Biochemist: A lone phenylalanine sits on an early helix of our target, a YbaB/EbfC DNA-binding family protein from Propionibacteriaceae.

The target sequence: MRSGSDRQSEAEFDELAEILSRCYEATSRDGTVTVRVDAEGRLLNAEVCNPEDAYDLSSSATESVQRSLDVARDETARAMADLPGLNPQLRALLMGGL

The starting nanobody, numbered sequentially: QVKLEESGGGLVQAGRSLRLSCAASEHLFSIRLMGWFRQAPGKERESVAVILISSGNISYADSVKGRFTISRDNAKKTLYLQMNSLKPEDTAVYYCAAFSYSSPRRFSWGQGTQVTVSS

This is the structural model for those sequences.
């Protein structure tokens, strides 16, 4: 139930801004590539550690990118599920921006 | 922090058109999300039209689809809302809002511009 919606409209936008400001990361299973993205899926950083440990460094990089994007999408969706009062079309827009 | 200034509001008869403008203090490429929101007396502020700047993807509220169009002019750092076929139900204070990379964790809001639609 969305009780208290009048007070929540201002707090809701602050909560949305906080959610959209979060960053996410994922590391390949072999530990050689870590990718960090923001909530919209923009690449923020990529690190390569001990690249000689990778069977195929390109595959490790692809894995890390895809997993970081999956984490960002899933965590953003979870956090936004508790925001009452968002217009459904706006919620869908933000969720689809990944 | 980004500063926003709305203009173009006023009193118009139902069925007529208005165009709102929102001038931003920084280049639009520094902005993640920008859009128009409105608040009628006694109601919550609601989104009207929102654009994700990097992708260009746009969302409209169902009540304004087909009548309102959001657009931008990057050279002028300005967001527009073309409002056609206005109805009395569109009467509200219209706010421009932006979420920029330069001011994370909060939305920036304009002062608002009144739109009044009479029959």

Structural biologist: Every structure and binding outcome here is a computational estimate, and none has been measured.

Biochemist: Swaps always name binder residues. Take V50N+F99G. In CDR2, V50 rests on target L90 and L93; in CDR3, F99 meets target A17 and L20. Does this improve or spoil binding?

Structural biologist: It spoils predicted binding badly, leaving no reliable pose. Both swaps remove nonpolar surface, so either could be responsible.

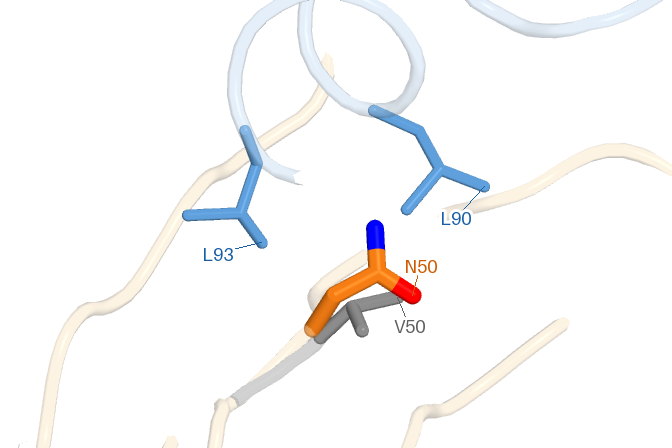
V50N, overlaid on the earlier pose, beside target L90 and L93, with the old side chain gray, the new orange and the target blue. Here and below, any dashes link polar atoms that lie close in one sampled model; the text follows the consensus of the predictions, so the two can differ.

Biochemist: R32L+R105P. CDR1's R32 forms salt bridges with target D38 and E40 and hydrogen-bonds to L20's backbone; CDR3's R105 grazes the first helix. Binding stays about equal: true or false?

Structural biologist: False; it is predicted weaker, with an uncertain pose. Leucine cannot supply arginine's polar bonds, a plausible cause.

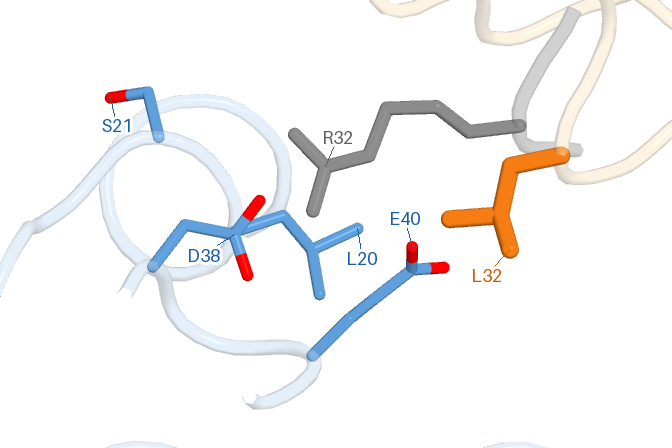
R32L with target L20, S21, D38 and E40.

Biochemist: R32H+F107L. CDR3's F107 lies against target F13, L16 and A17. More or less avid?

Structural biologist: Much less, the prediction says, and no dependable pose emerges. Histidine may lack the reach and charge, or leucine the ring's breadth.

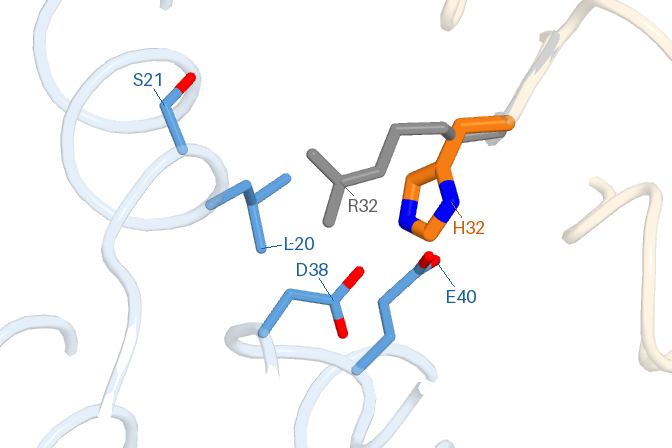
R32H, overlaid on the earlier pose, with target L20, S21, D38 and E40.

Biochemist: Y101F+R105G. CDR3's Y101 hydrogen-bonds to target E40 and R42 and leans on the latter. Better binding?

Structural biologist: No, computed binding is about the same, so we keep the start. F101 still leans on R42, and G105's backbone bonds to target S21. The hydroxyl looks dispensable, though new framework contacts may compensate.

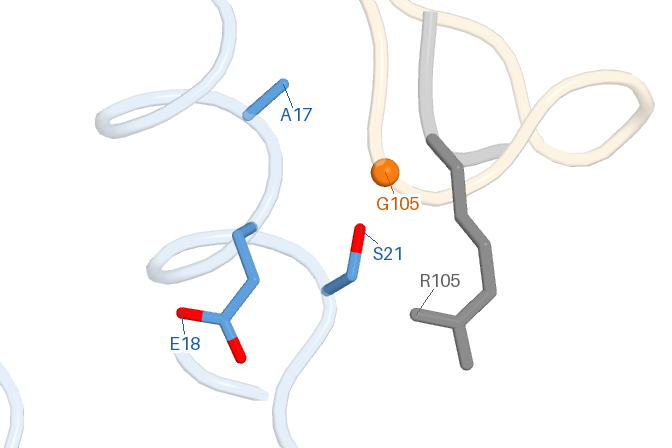
R105G with target A17, E18 and S21.

Biochemist: L52T+F107V. CDR2's L52 touches target L93, and F107 covers the F13 patch. Help or harm?

Structural biologist: Severe harm to predicted binding, with no trustworthy pose. Both smaller side chains probably leave hydrophobic surface uncovered.

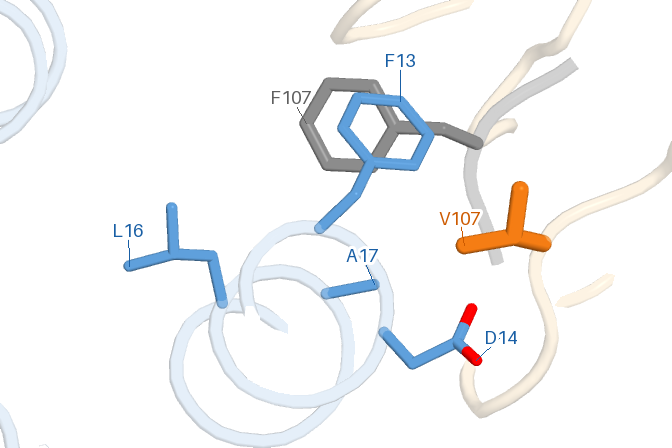
F107V with target F13, D14, L16 and A17.

Biochemist: V50L+Y101A changes the contacts with target L90 and L93, and with E40 and R42. Is it true that binding holds level?

Structural biologist: False; it is computed to be far worse, and the pose is unresolved. Leucine may crowd its neighbours, while alanine gives up the ring against R42.

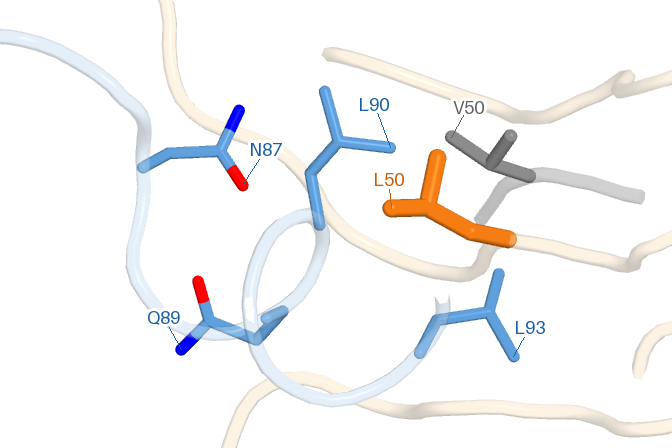
V50L with target N87, Q89, L90 and L93.

Biochemist: S54R+R105P. CDR2's S54 has no steady contact, and R105 only skims the helix. Tighter or looser?

Structural biologist: Tighter, by prediction, and this becomes the current lead. P105 brushes target A17, E18 and S21, and binder R45 gains a salt bridge to target E10. R54 lies near target R42, a like charge, so the contacts hardly explain the gain. Proline's tolerance here points to R32L for the earlier loss.

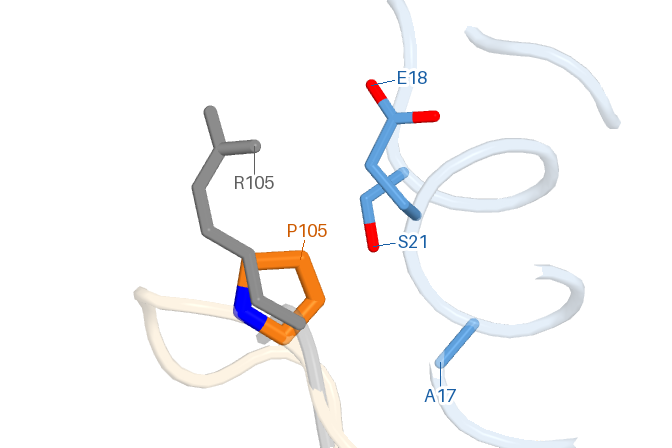
R105P with target A17, E18 and S21.

Biochemist: L52Y+F99D. L52 touches target L93, and F99 touches A17 and L20. Does binding rise?

Structural biologist: Yes, greatly in the prediction, so both carry forward. The pose shifts: Y52 reaches target E40, G97 and L98 and hydrogen-bonds to L94's backbone, while D99 keeps the A17 contact. Binder N57 bonds to target G97, and R32 loses its E40 salt bridge. Tyrosine plausibly secures the target's tail, though neither swap is tested alone.

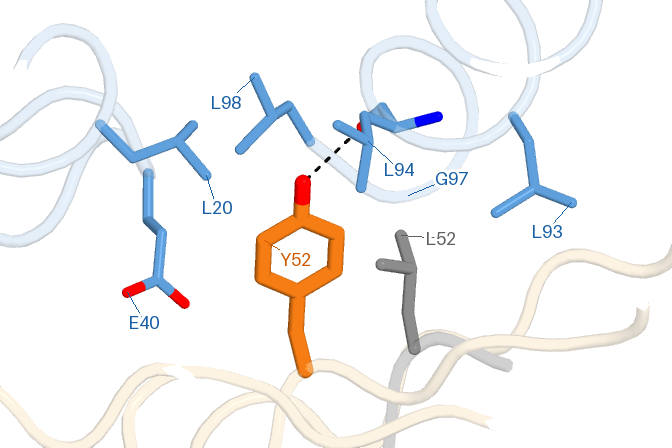
L52Y with target L20, E40, L93, L94, G97 and L98.

Biochemist: R32E+Y52D. R32 now rests on target L20 and S21, and Y52 on the tail. For better or worse?

Structural biologist: Modelled binding is far worse, without a credible pose. The ring is gone, and two acids near target E40 probably bring repulsion.

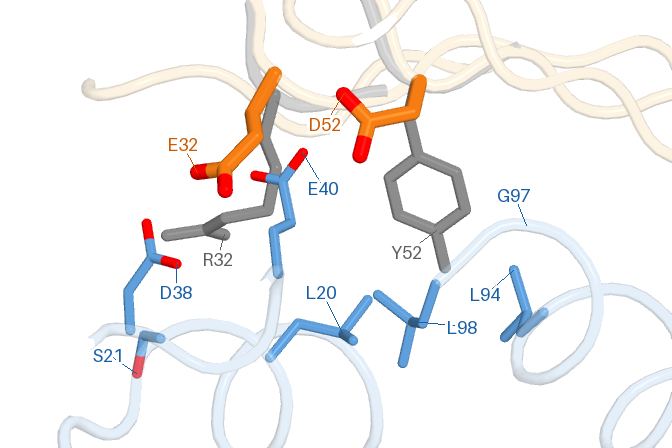
Y52D+R32E, overlaid on the earlier pose, with target L20, S21, D38, E40, L94, G97 and L98.

Biochemist: R54K+Y101G. R54 lies against target R42, while Y101 now just grazes E40 and R42. About equal, true or false?

Structural biologist: False; predicted binding falls sharply. The pose moves, K54 bonds to the backbones of target E40 and G97, and Y52 loses L94 and L98. Even a lightly touching ring at 101 may brace the arrangement.

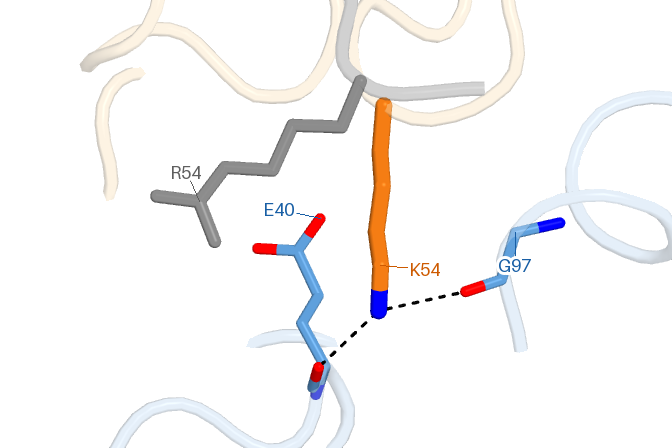
R54K with target E40 and G97, the old binder overlaid on the new pose.

Biochemist: V50F+F107Q. V50 contacts target L93; F107 contacts F13 and A17, with a backbone bond to D14. More avid or less?

Structural biologist: Far less, as modelled, with no settled pose. Phenylalanine may overfill position 50, and polar glutamine seems a poor partner for target F13.

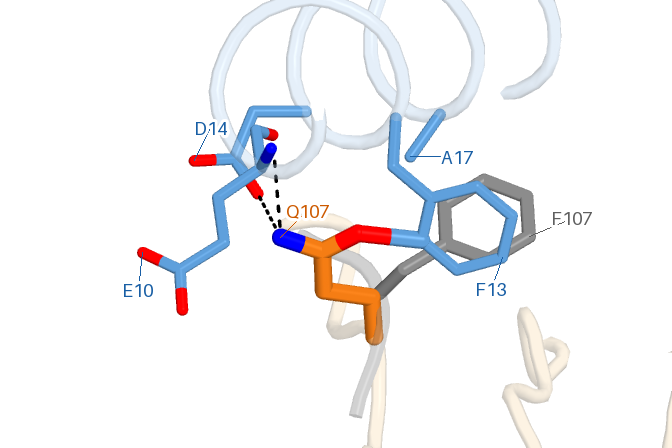
F107Q with target E10, F13, D14 and A17.

Biochemist: G35A+I58T, in CDR1 and CDR2. Neither old residue touches the target steadily. Any stronger?

Structural biologist: Yes, predicted binding goes up, making this the current lead. A35 makes no steady contact and T58 skims target G96 and G97. Binder S59 now rests on G96 and Y101 bonds to E40, while some other contacts go. The effect may be indirect, through loop shape.

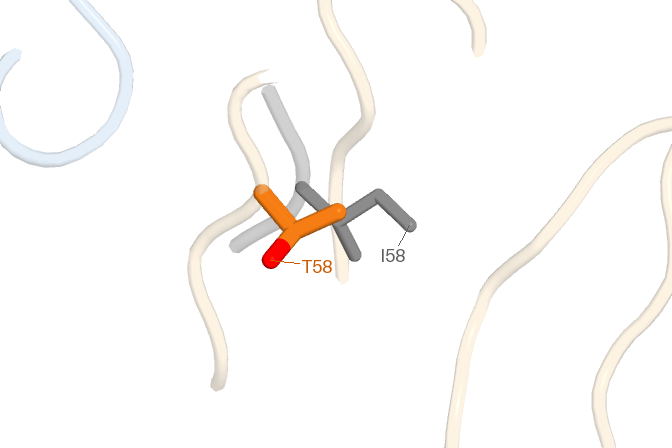
I58T, with no target residue close enough to draw.

Biochemist: T58Q+P105R. T58 skims the target's tail, and P105 now sits against A17, E18 and S21. Improved or spoiled?

Structural biologist: Heavily spoiled, by prediction. In a shifted pose, Q58 grazes target L93 and R105 rests on E18 alone. Binder R32 regains its E40 salt bridge, so that bond is apparently not enough. Losing proline may loosen CDR3.

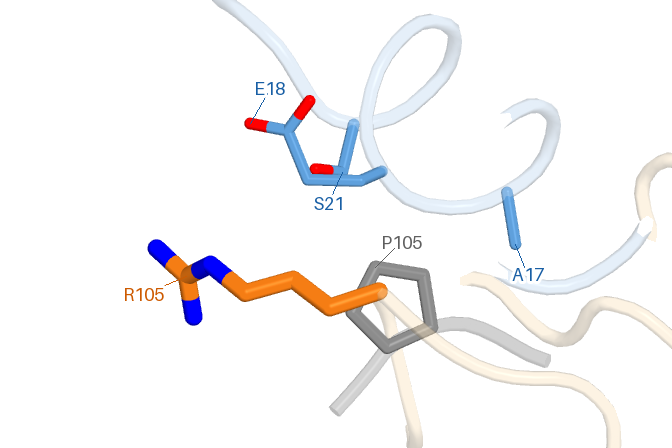
P105R with target A17, E18 and S21.

Biochemist: R32Y+N57E. R32 hydrogen-bonds to the backbone of target L20, and CDR2's N57 to that of G97. Suppose I call it a tie?

Structural biologist: Computed binding is much weaker instead, and the pose is doubtful. Tyrosine may fit poorly, and glutamate cannot donate a side-chain hydrogen bond as asparagine can.

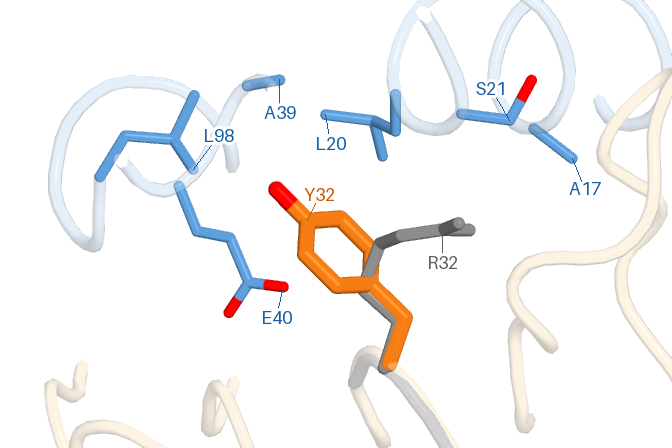
R32Y, overlaid on the earlier pose, with target A17, L20, S21, A39, E40 and L98.

Biochemist: Y52R+R106Y. Y52 spans target E40 and the tail; CDR3's R106 brushes D14 and A17. Firmer or weaker?

Structural biologist: Much weaker, the prediction suggests, with no convincing pose. Arginine could pair with E40, but probably cannot replace the ring's fit.

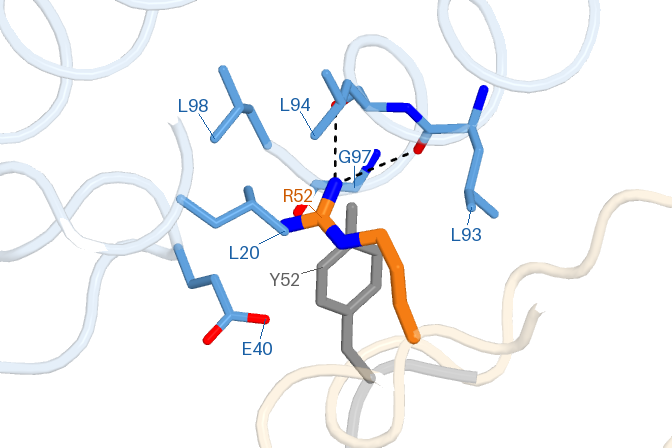
Y52R with target L20, E40, L93, L94, G97 and L98.

Biochemist: S59Y+P105W. CDR2's S59 bonds to target L93's backbone and touches G96; P105 lies on the first helix. Any gain?

Structural biologist: No, a steep predicted loss, and the placement is unreliable. Large rings probably crowd these close approaches.

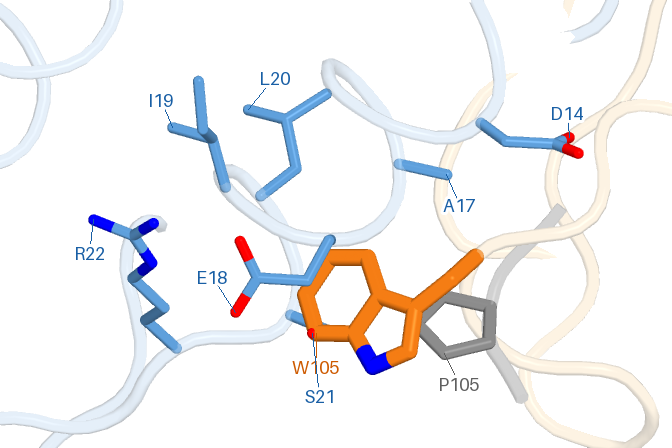
P105W, overlaid on the earlier pose, with target D14 and A17 through R22.

Biochemist: Y52H+P105L alters the contacts with the target's tail and first helix together. Does that help or hurt?

Structural biologist: It hurts modelled binding greatly. The binder shifts, H52 bonds to target E40 and touches L93, and L105 meets E18 and S21. Histidine seems too short for tyrosine's tail contacts, though leucine may share the blame.

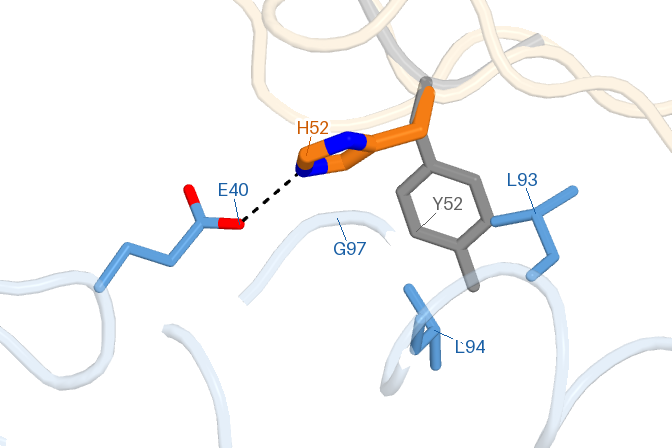
Y52H with target E40, L93, L94 and G97, the old binder overlaid on the new pose.

Biochemist: R32I+R106F. R32 holds target L20 and S21, and R106 lightly touches D14 and A17. Equal binding, true or false?

Structural biologist: False; it is predicted far worse, with no clear pose. Isoleucine cannot make arginine's hydrogen bond, and both swaps remove positive charge facing an acidic target.

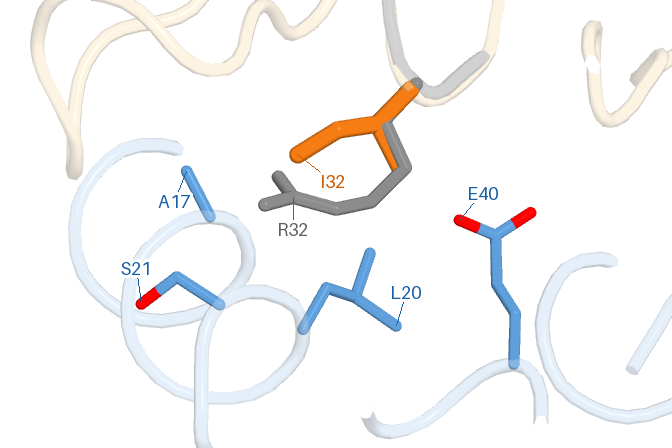
R32I, overlaid on the earlier pose, with target A17, L20, S21 and E40.

Biochemist: Which design comes out best?

Structural biologist: The one carrying G35A+L52Y+S54R+I58T+F99D+R105P, with a confidently modelled interface and far better predicted binding than the start.

Its sequence: QVKLEESGGGLVQAGRSLRLSCAASEHLFSIRLMAWFRQAPGKERESVAVIYIRSGNTSYADSVKGRFTISRDNAKKTLYLQMNSLKPEDTAVYYCAADSYSSPPRFSWGQGTQVTVSS

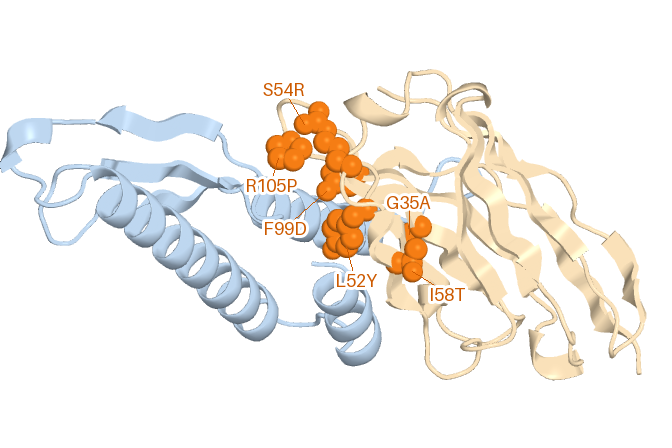
The final complex, target pale blue and binder pale orange, with changed side chains as orange spheres.

Biochemist: So what does this target want?

Structural biologist: The predictions favor aromatic cover for target F13, from binder F37, F107 and W109, and a compact P105 against the same helix. Along the target's tail they favor a small nonpolar V50, a tyrosine at 52 that both packs and hydrogen-bonds, and short polar N57 and S59 for backbone bonds. Keep binder R32 beside target L20 and S21, and a ring at 101 near E40 and R42. They disfavor replacing R32, shrinking 52, 101 or 107, and adding bulk at 50, 59 or 105. Since every step pairs two swaps, these single-position preferences remain inferences.